# Mutating a minibinder against bacterial dUMP-forming dCTP deaminase

Target, bacterial dCTP deaminase (dUMP-forming): MILSDRSIIAALETKRVIIDPLAENAIQPSSVDLRIGNKFRVFRNYSKGLIDVREPLDDLTELLEVDTSGALILHPNEFVLGATVERVSIGADLVGRLEGKSSLGRLGLLIHSTAGFIDPGFSGTITLELSNVANLPIKIYPGMKIGQISFLEMTTEADNPYGSDGLASKYQGQDGPTPSRYQLDI

Starting binder: MSELVREKLAELRRELAEVRSLDELRELVQRFRNRGRGYSAEGILTEEEYFEFYNEMKALVLEKLREGSGDEDLRAFMKRVFGVILQ

The predicted pose of the binder on its target:
Amino acid sequence: MILSDRSIIAALETKRVIIDPLAENAIQPSSVDLRIGNKFRVFRNYSKGLIDVREPLDDLTELLEVDTSGALILHPNEFVLGATVERVSIGADLVGRLEGKSSLGRLGLLIHSTAGFIDPGFSGTITLELSNVANLPIKIYPGMKIGQISFLEMTTEADNPYGSDGLASKYQGQDGPTPSRYQLDI
Amino acid sequence: MSELVREKLAELRRELAEVRSLDELRELVQRFRNRGRGYSAEGILTEEEYFEFYNEMKALVLEKLREGSGDEDLRAFMKRVFGVILQ
């Protein structure tokens, strides 16, 4: 079951969910708006034009920090990583569901490619997988509302929340846009 | 056109002269786009200056492609790299 606005407020009050900092007017009927930060990772494909997951992946991106007077310019067919301003901590009995905003989606901006699920027990900023599928550059301003998160109650709390022993939780405690750690799955 | 934009376009022209494949061209474009975007994000270039550079880069790349590529490769490159649809 999805938490309503009153249930989200109650979850925040009891620290069942932590969203810090919480944006003004962030709470929606069944979700919380999230903002994009000022740090991005742009891909540096200066060698051959492929990613081989069996080779080292640690030099695929470079950090780009946008100052207070600037914007990220996301070019057509470009993929970059961003992160939420907010740190989100989710209790062991909830799954977070990340979604884009439809108004931005209609401009060709996608904020995740595969996974909108955020596991119970996760703590950290949320890495955004930004794609521009339009034919024009899109300006992305740090601090703008970029997406939203809903919370689903699980049938029971998880026995093994994200970050627990033996779970290989690659992104627990992440801060800012975090590159792929797929090498830990091999 | 600002002096910094002229300097960056001169660098681009010099490196374009050394390009010998579509892969090299794509990598060159990505490098200069990333570098220019970094300057813009840091406030070293204005947004207007960045787009002056970016639009000139598109024109120079198209010119380079017309020198040595077939129409299909040229169309695919311009669409994939710049989002430009050529008739």

Every structure and effect described here comes from a computational prediction, and none is measured.

## 1. R26I

Problem: State whether R26I, in the binder's second helix, is predicted to be favourable or unfavourable for binding.

Solution: Neither; it looks neutral. Arg26 only grazes the target's Asn45, and isoleucine finds no lasting partner. The binder's Arg37 gains contact with target Val42, to no evident benefit. Position 26 seems peripheral, and the starting binder remains the parent sequence, the best so far and the basis of the next mutant.

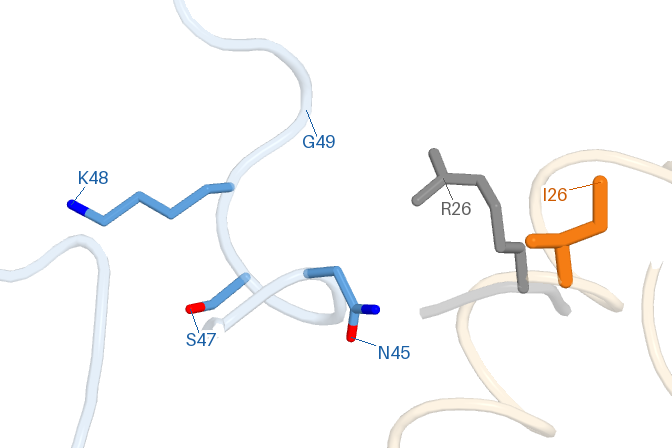
R26I, with the old side chain in gray, the new one in orange, and target Asn45, Ser47, Lys48 and Gly49 in blue. In every panel, a dashed line is a polar contact in that particular model; the text counts only contacts that most of the models share.

## 2. A41I

Problem: Say whether A41I, farther along helix 2, raises predicted binding.

Solution: It doesn't; predicted binding is flat. Ala41 rests against the target's Leu64 and Val66 and forms a backbone-to-backbone hydrogen bond with its Asp67. Isoleucine keeps the hydrophobic contacts but loses that bond, so any benefit from its larger surface may be cancelled. The mutation is dropped.

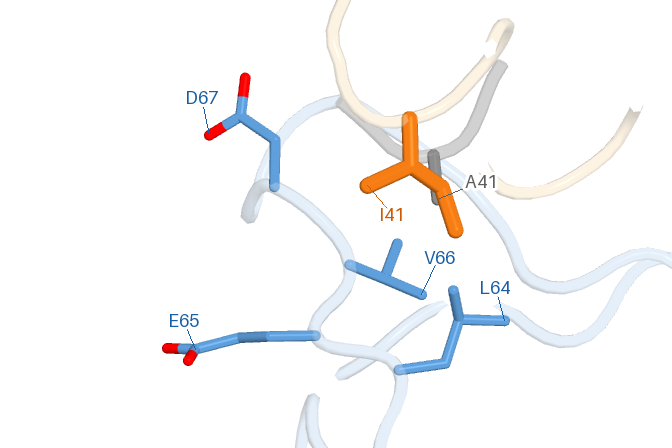
A41I beside target Leu64, Glu65, Val66 and Asp67.

## 3. G38R

Problem: The claim is that G38R, in helix 2, gives a better predicted binder than the parent sequence. Agree or disagree?

Solution: Agree, it is predicted to bind better. Glycine, lacking a side chain, hardly reaches target Leu64. Arginine lies against that leucine, hydrogen-bonds to the backbone of target Leu63 and forms a salt bridge with target Glu62. Its long aliphatic stem and positive tip appear well matched to a hydrophobic residue beside an acid. G38R is carried forward.

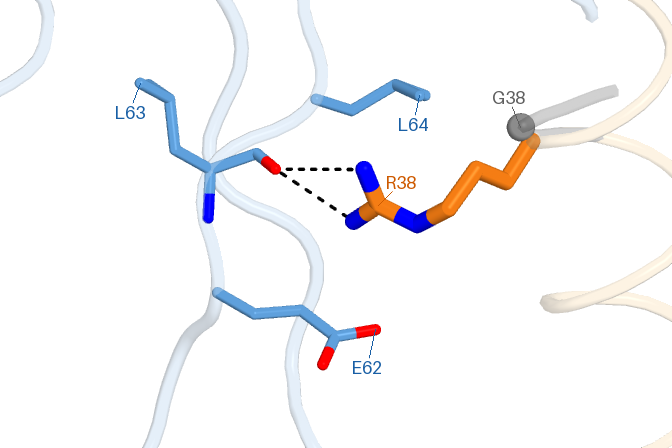
G38R beside target Glu62, Leu63 and Leu64.

## 4. E27N

Problem: After E27N removes a negative charge from helix 2, how well is this binder expected to bind?

Solution: Probably about as well as before. Glu27 brushes target Tyr46, whereas asparagine settles against it, and the binder's Gln30 gains a hydrogen bond to target Asn45. Added contacts need not improve a design, perhaps because exposed polar groups already interact well with water. The parent sequence stays.

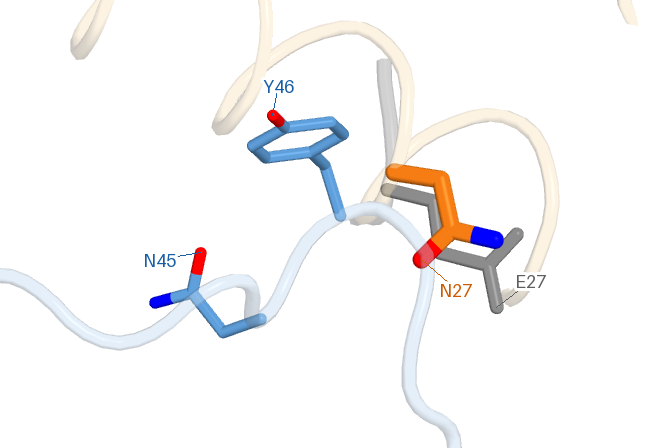
E27N near target Asn45 and Tyr46.

## 5. R38H+F82I

Problem: State whether R38H+F82I, in helices 2 and 4, is favourable or unfavourable for modelled binding.

Solution: Strongly unfavourable. In the parent sequence, Arg38 engages target Glu62, Leu63 and Leu64, while Phe82 only skims target Pro76 and Asn135. The mutant cannot be placed reliably on the target, so its contacts are unknown. Histidine, shorter and mostly uncharged, would struggle to keep the salt bridge, but replacing Phe82 may also matter. Both mutations are rejected.

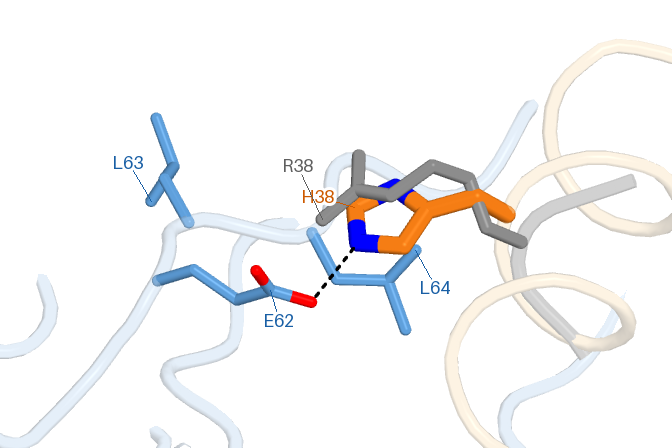
R38H with target Glu62, Leu63 and Leu64.

## 6. R38L+F82T

Problem: Say whether R38L+F82T, at the same positions, raises predicted binding.

Solution: It doesn't; it lowers it sharply. Again, no trustworthy arrangement of the complex emerges. Leucine could imitate arginine's stem against target Leu64, but offers no charge for Glu62 and no side-chain hydrogen bond for Leu63. Because this mutant also replaces the binder's Phe82, here with a small polar residue, neither position can be blamed alone. The parent sequence keeps Arg38 and Phe82.

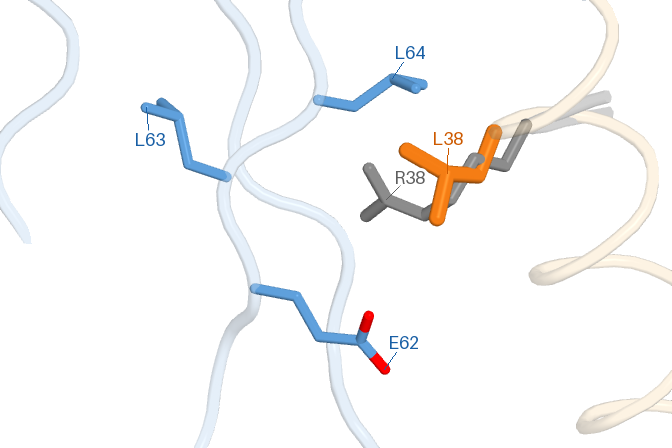
R38L with target Glu62, Leu63 and Leu64.

## 7. A41V

Problem: The claim is that A41V, in helix 2, gives a better predicted binder than the parent sequence. Agree or disagree?

Solution: Agree, its computed binding improves. In the current parent sequence, Ala41 contacts only target Leu64; valine reaches target Val66 as well. A modest branched side chain seems to fit this hydrophobic patch. Isoleucine reaches the same residues without benefit in mutant 2, possibly because it is bulkier, or because alanine in that earlier background already touches Val66 and bonds to Asp67. A41V joins G38R.

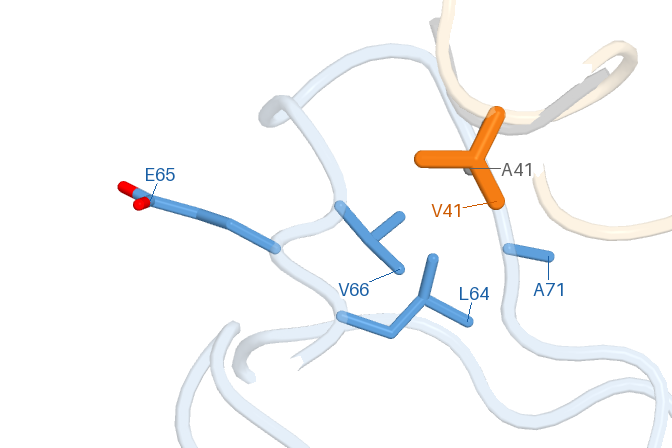
A41V among target Leu64, Glu65, Val66 and Ala71.

## 8. E27D

Problem: After E27D shortens an acidic side chain in helix 2, how well is this binder expected to bind?

Solution: Probably much as before. Glu27 now touches and hydrogen-bonds to target Asn45. Aspartate does the same and adds a bond through its own backbone, while the binder's Arg37 loses contact with target Val42. These small changes may offset each other, and the mutation is not kept.

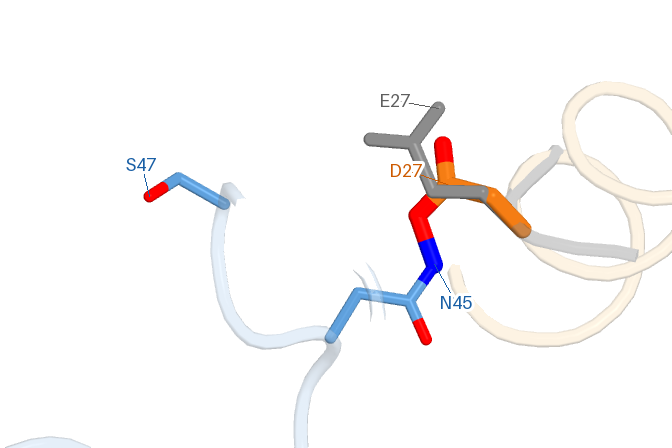
E27D near target Asn45 and Ser47.

## 9. R33Q

Problem: State whether R33Q, in helix 2, is favourable or unfavourable for predicted binding.

Solution: Unfavourable, by a wide margin. Glutamine lies against target His75, as arginine does, but the surroundings shift. The binder's Arg37 loses its packing against target Ile73, and target His75 loses both its packing with binder Tyr50 and its hydrogen bond to binder Tyr54. A new bond from Arg37 to His75 and contact between Tyr54 and target Pro137 do not compensate. Arg33 may help organize this cluster, and it stays.

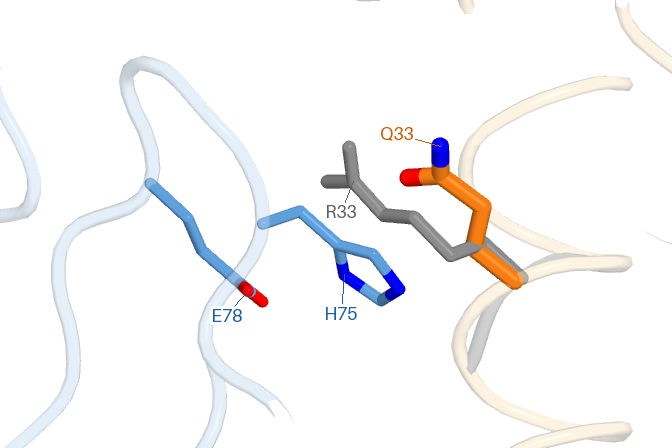
R33Q beside target His75 and Glu78.

## 10. V41Y

Problem: Say whether V41Y, which places an aromatic ring on helix 2, raises modelled binding.

Solution: It doesn't; modelled binding falls steeply. Tyrosine keeps valine's contacts with target Leu64 and Val66, and also reaches Leu72 and hydrogen-bonds to the Ile73 backbone. However, the binder's Arg37 leaves target Val42 and Leu64 and leans on His75. The ring probably crowds this arginine, one helical turn away, at a cost exceeding its own gains. Val41 is retained.

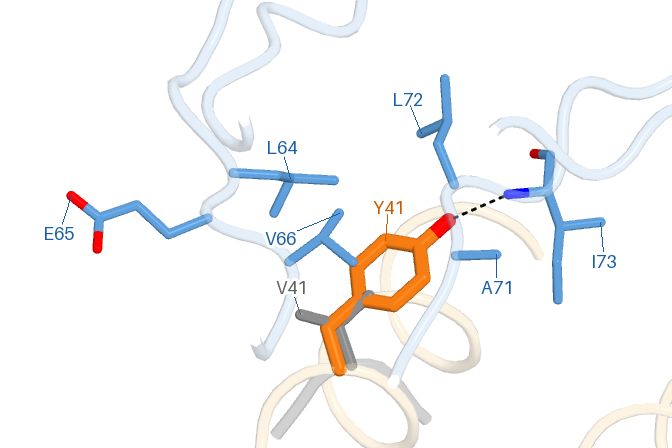
V41Y among target Leu64, Val66, Leu72 and Ile73.

## 11. E27N+Q30V

Problem: The claim is that E27N+Q30V, both in helix 2, gives a better predicted binder than the parent sequence. Agree or disagree?

Solution: Agree, it is expected to bind better. Position 27 gives up its hydrogen bond and close contact with target Asn45, and now only skirts Asn45 and Tyr46. Where Gln30 lightly touches the target from Phe43 to Tyr46, valine sits against Asn45. The binder's Arg33 also gains packing and a salt bridge with target Glu78, which may explain the improvement. E27N alone looks neutral in mutant 4, hinting that Q30V matters, but that background differs and valine is never tested alone. Both mutations are carried forward.

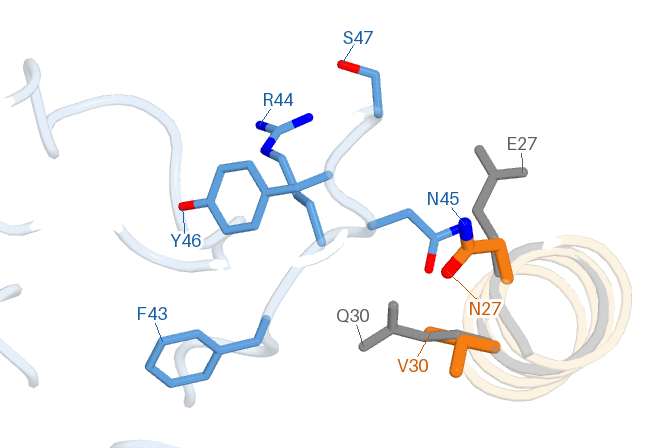
E27N+Q30V alongside target Phe43, Arg44, Asn45, Tyr46 and Ser47.

## 12. Y50S

Problem: After Y50S, in helix 3, how well is this binder expected to bind?

Solution: Probably far less well than before. Tyr50 presses against target His75 and hydrogen-bonds to it, whereas serine makes no consistent contact. The binder's Tyr54 also loses its bond to His75, and its Arg37 and Arg38 lose packing with target Ile73 and Leu64, respectively. A hydroxyl apparently does little here without the ring that extends it to the target. Tyr50 stays.

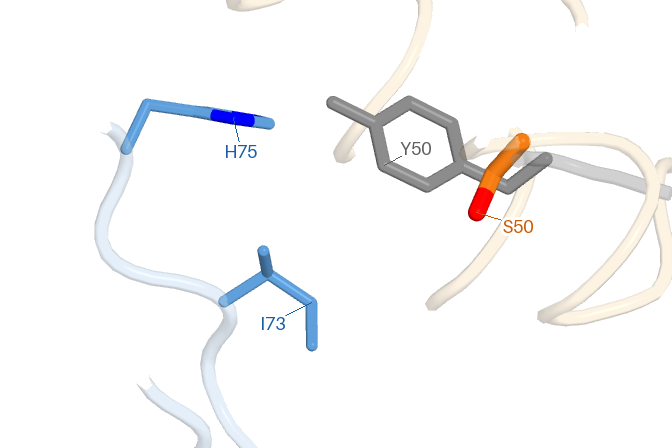
Y50S near target Ile73 and His75.

## 13. K79R+I85V

Problem: State whether K79R+I85V, in helix 4 and the loop after it, is favourable or unfavourable for predicted binding.

Solution: Neither; it looks neutral. Position 79 hydrogen-bonds to target Asn77 through its backbone, which lysine and arginine supply equally. Isoleucine and valine at 85 both make only glancing contact with target Asn135. These conservative mutations are left behind.

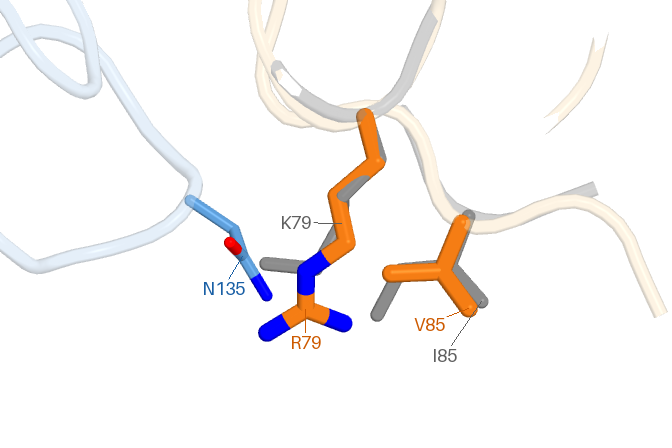
K79R+I85V with target Asn135.

## 14. Y54I

Problem: Say whether Y54I, in helix 3, raises computed binding.

Solution: It doesn't; it lowers it. Isoleucine still touches target His75 but lacks the hydroxyl for tyrosine's hydrogen bond. The binder's Arg33 also loses its packing and salt bridge with target Glu78, and its Arg37 no longer lies against target Ile73. The decline is milder than with Y50S, perhaps because some contact survives at the mutated position. Tyr54 is kept.

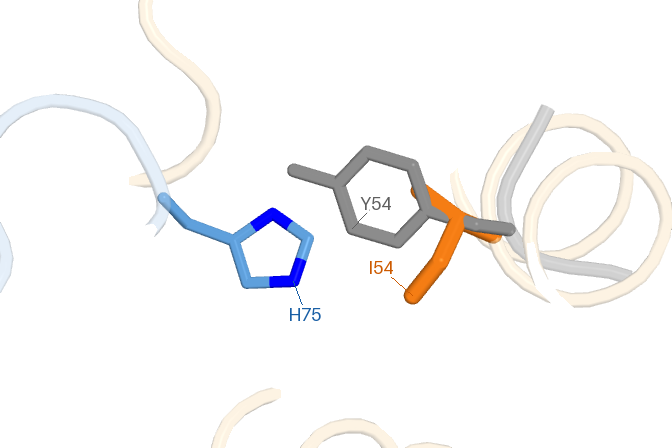
Y54I beside target His75.

## 15. D71E+I85D

Problem: The claim is that D71E+I85D, in helix 4 and the following loop, gives a better predicted binder than the parent sequence. Agree or disagree?

Solution: Disagree; the prediction is about equal. Neither acid at position 71 stays in touch with the target. Asp85 replaces isoleucine's faint contact with a hydrogen bond to target Asn135, but such a bond near the chain's end may be too exposed or mobile to help. Neither mutation is kept.

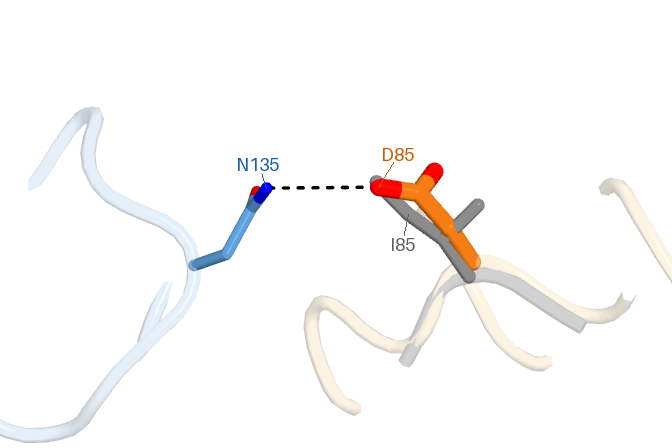
I85D beside target Asn135.

## What this target wants from a binder

The best design carries E27N+Q30V+G38R+A41V. It is predicted to bind far better than the start, and its interface is modelled with confidence.

Final sequence: MSELVREKLAELRRELAEVRSLDELRNLVVRFRNRGRRYSVEGILTEEEYFEFYNEMKALVLEKLREGSGDEDLRAFMKRVFGVILQ

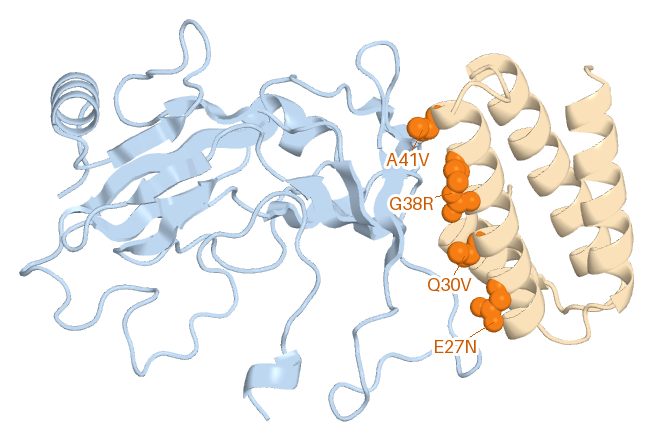
The whole final complex, with the target in pale blue, the binder in pale orange and side chains that differ from the start as orange spheres.

The predictions favour a binder that surrounds target His75 with tyrosines at 50 and 54, each supplying a ring and a hydrogen bond, and with arginine at 33, which also pairs with target Glu78. Around target Leu64, they favour arginine at 38 to reach Glu62 and a compact hydrophobic residue, valine, at 41 to reach Val66. Near target Asn45, the binder's Asn27 and Val30 are favoured as a pair.

Other binder residues contribute contacts but are never varied. Asn34 bonds to the backbone of target Phe43, Arg37 engages target Leu64, Ile73 and Glu78, Glu47 pairs with target Lys139, and Phe51 covers target Ile73 and Pro137. The backbone of Arg80, like that of position 79, bonds to target Asn77.

The mutations tried at 26, 71, 79 and 85, or at 27 alone, change little. The predictions argue against shortening Arg33, removing the ring at 50 or 54, replacing Arg38 and Phe82 together, or placing a bulky ring at 41, where extra contacts come with a disturbed neighbour.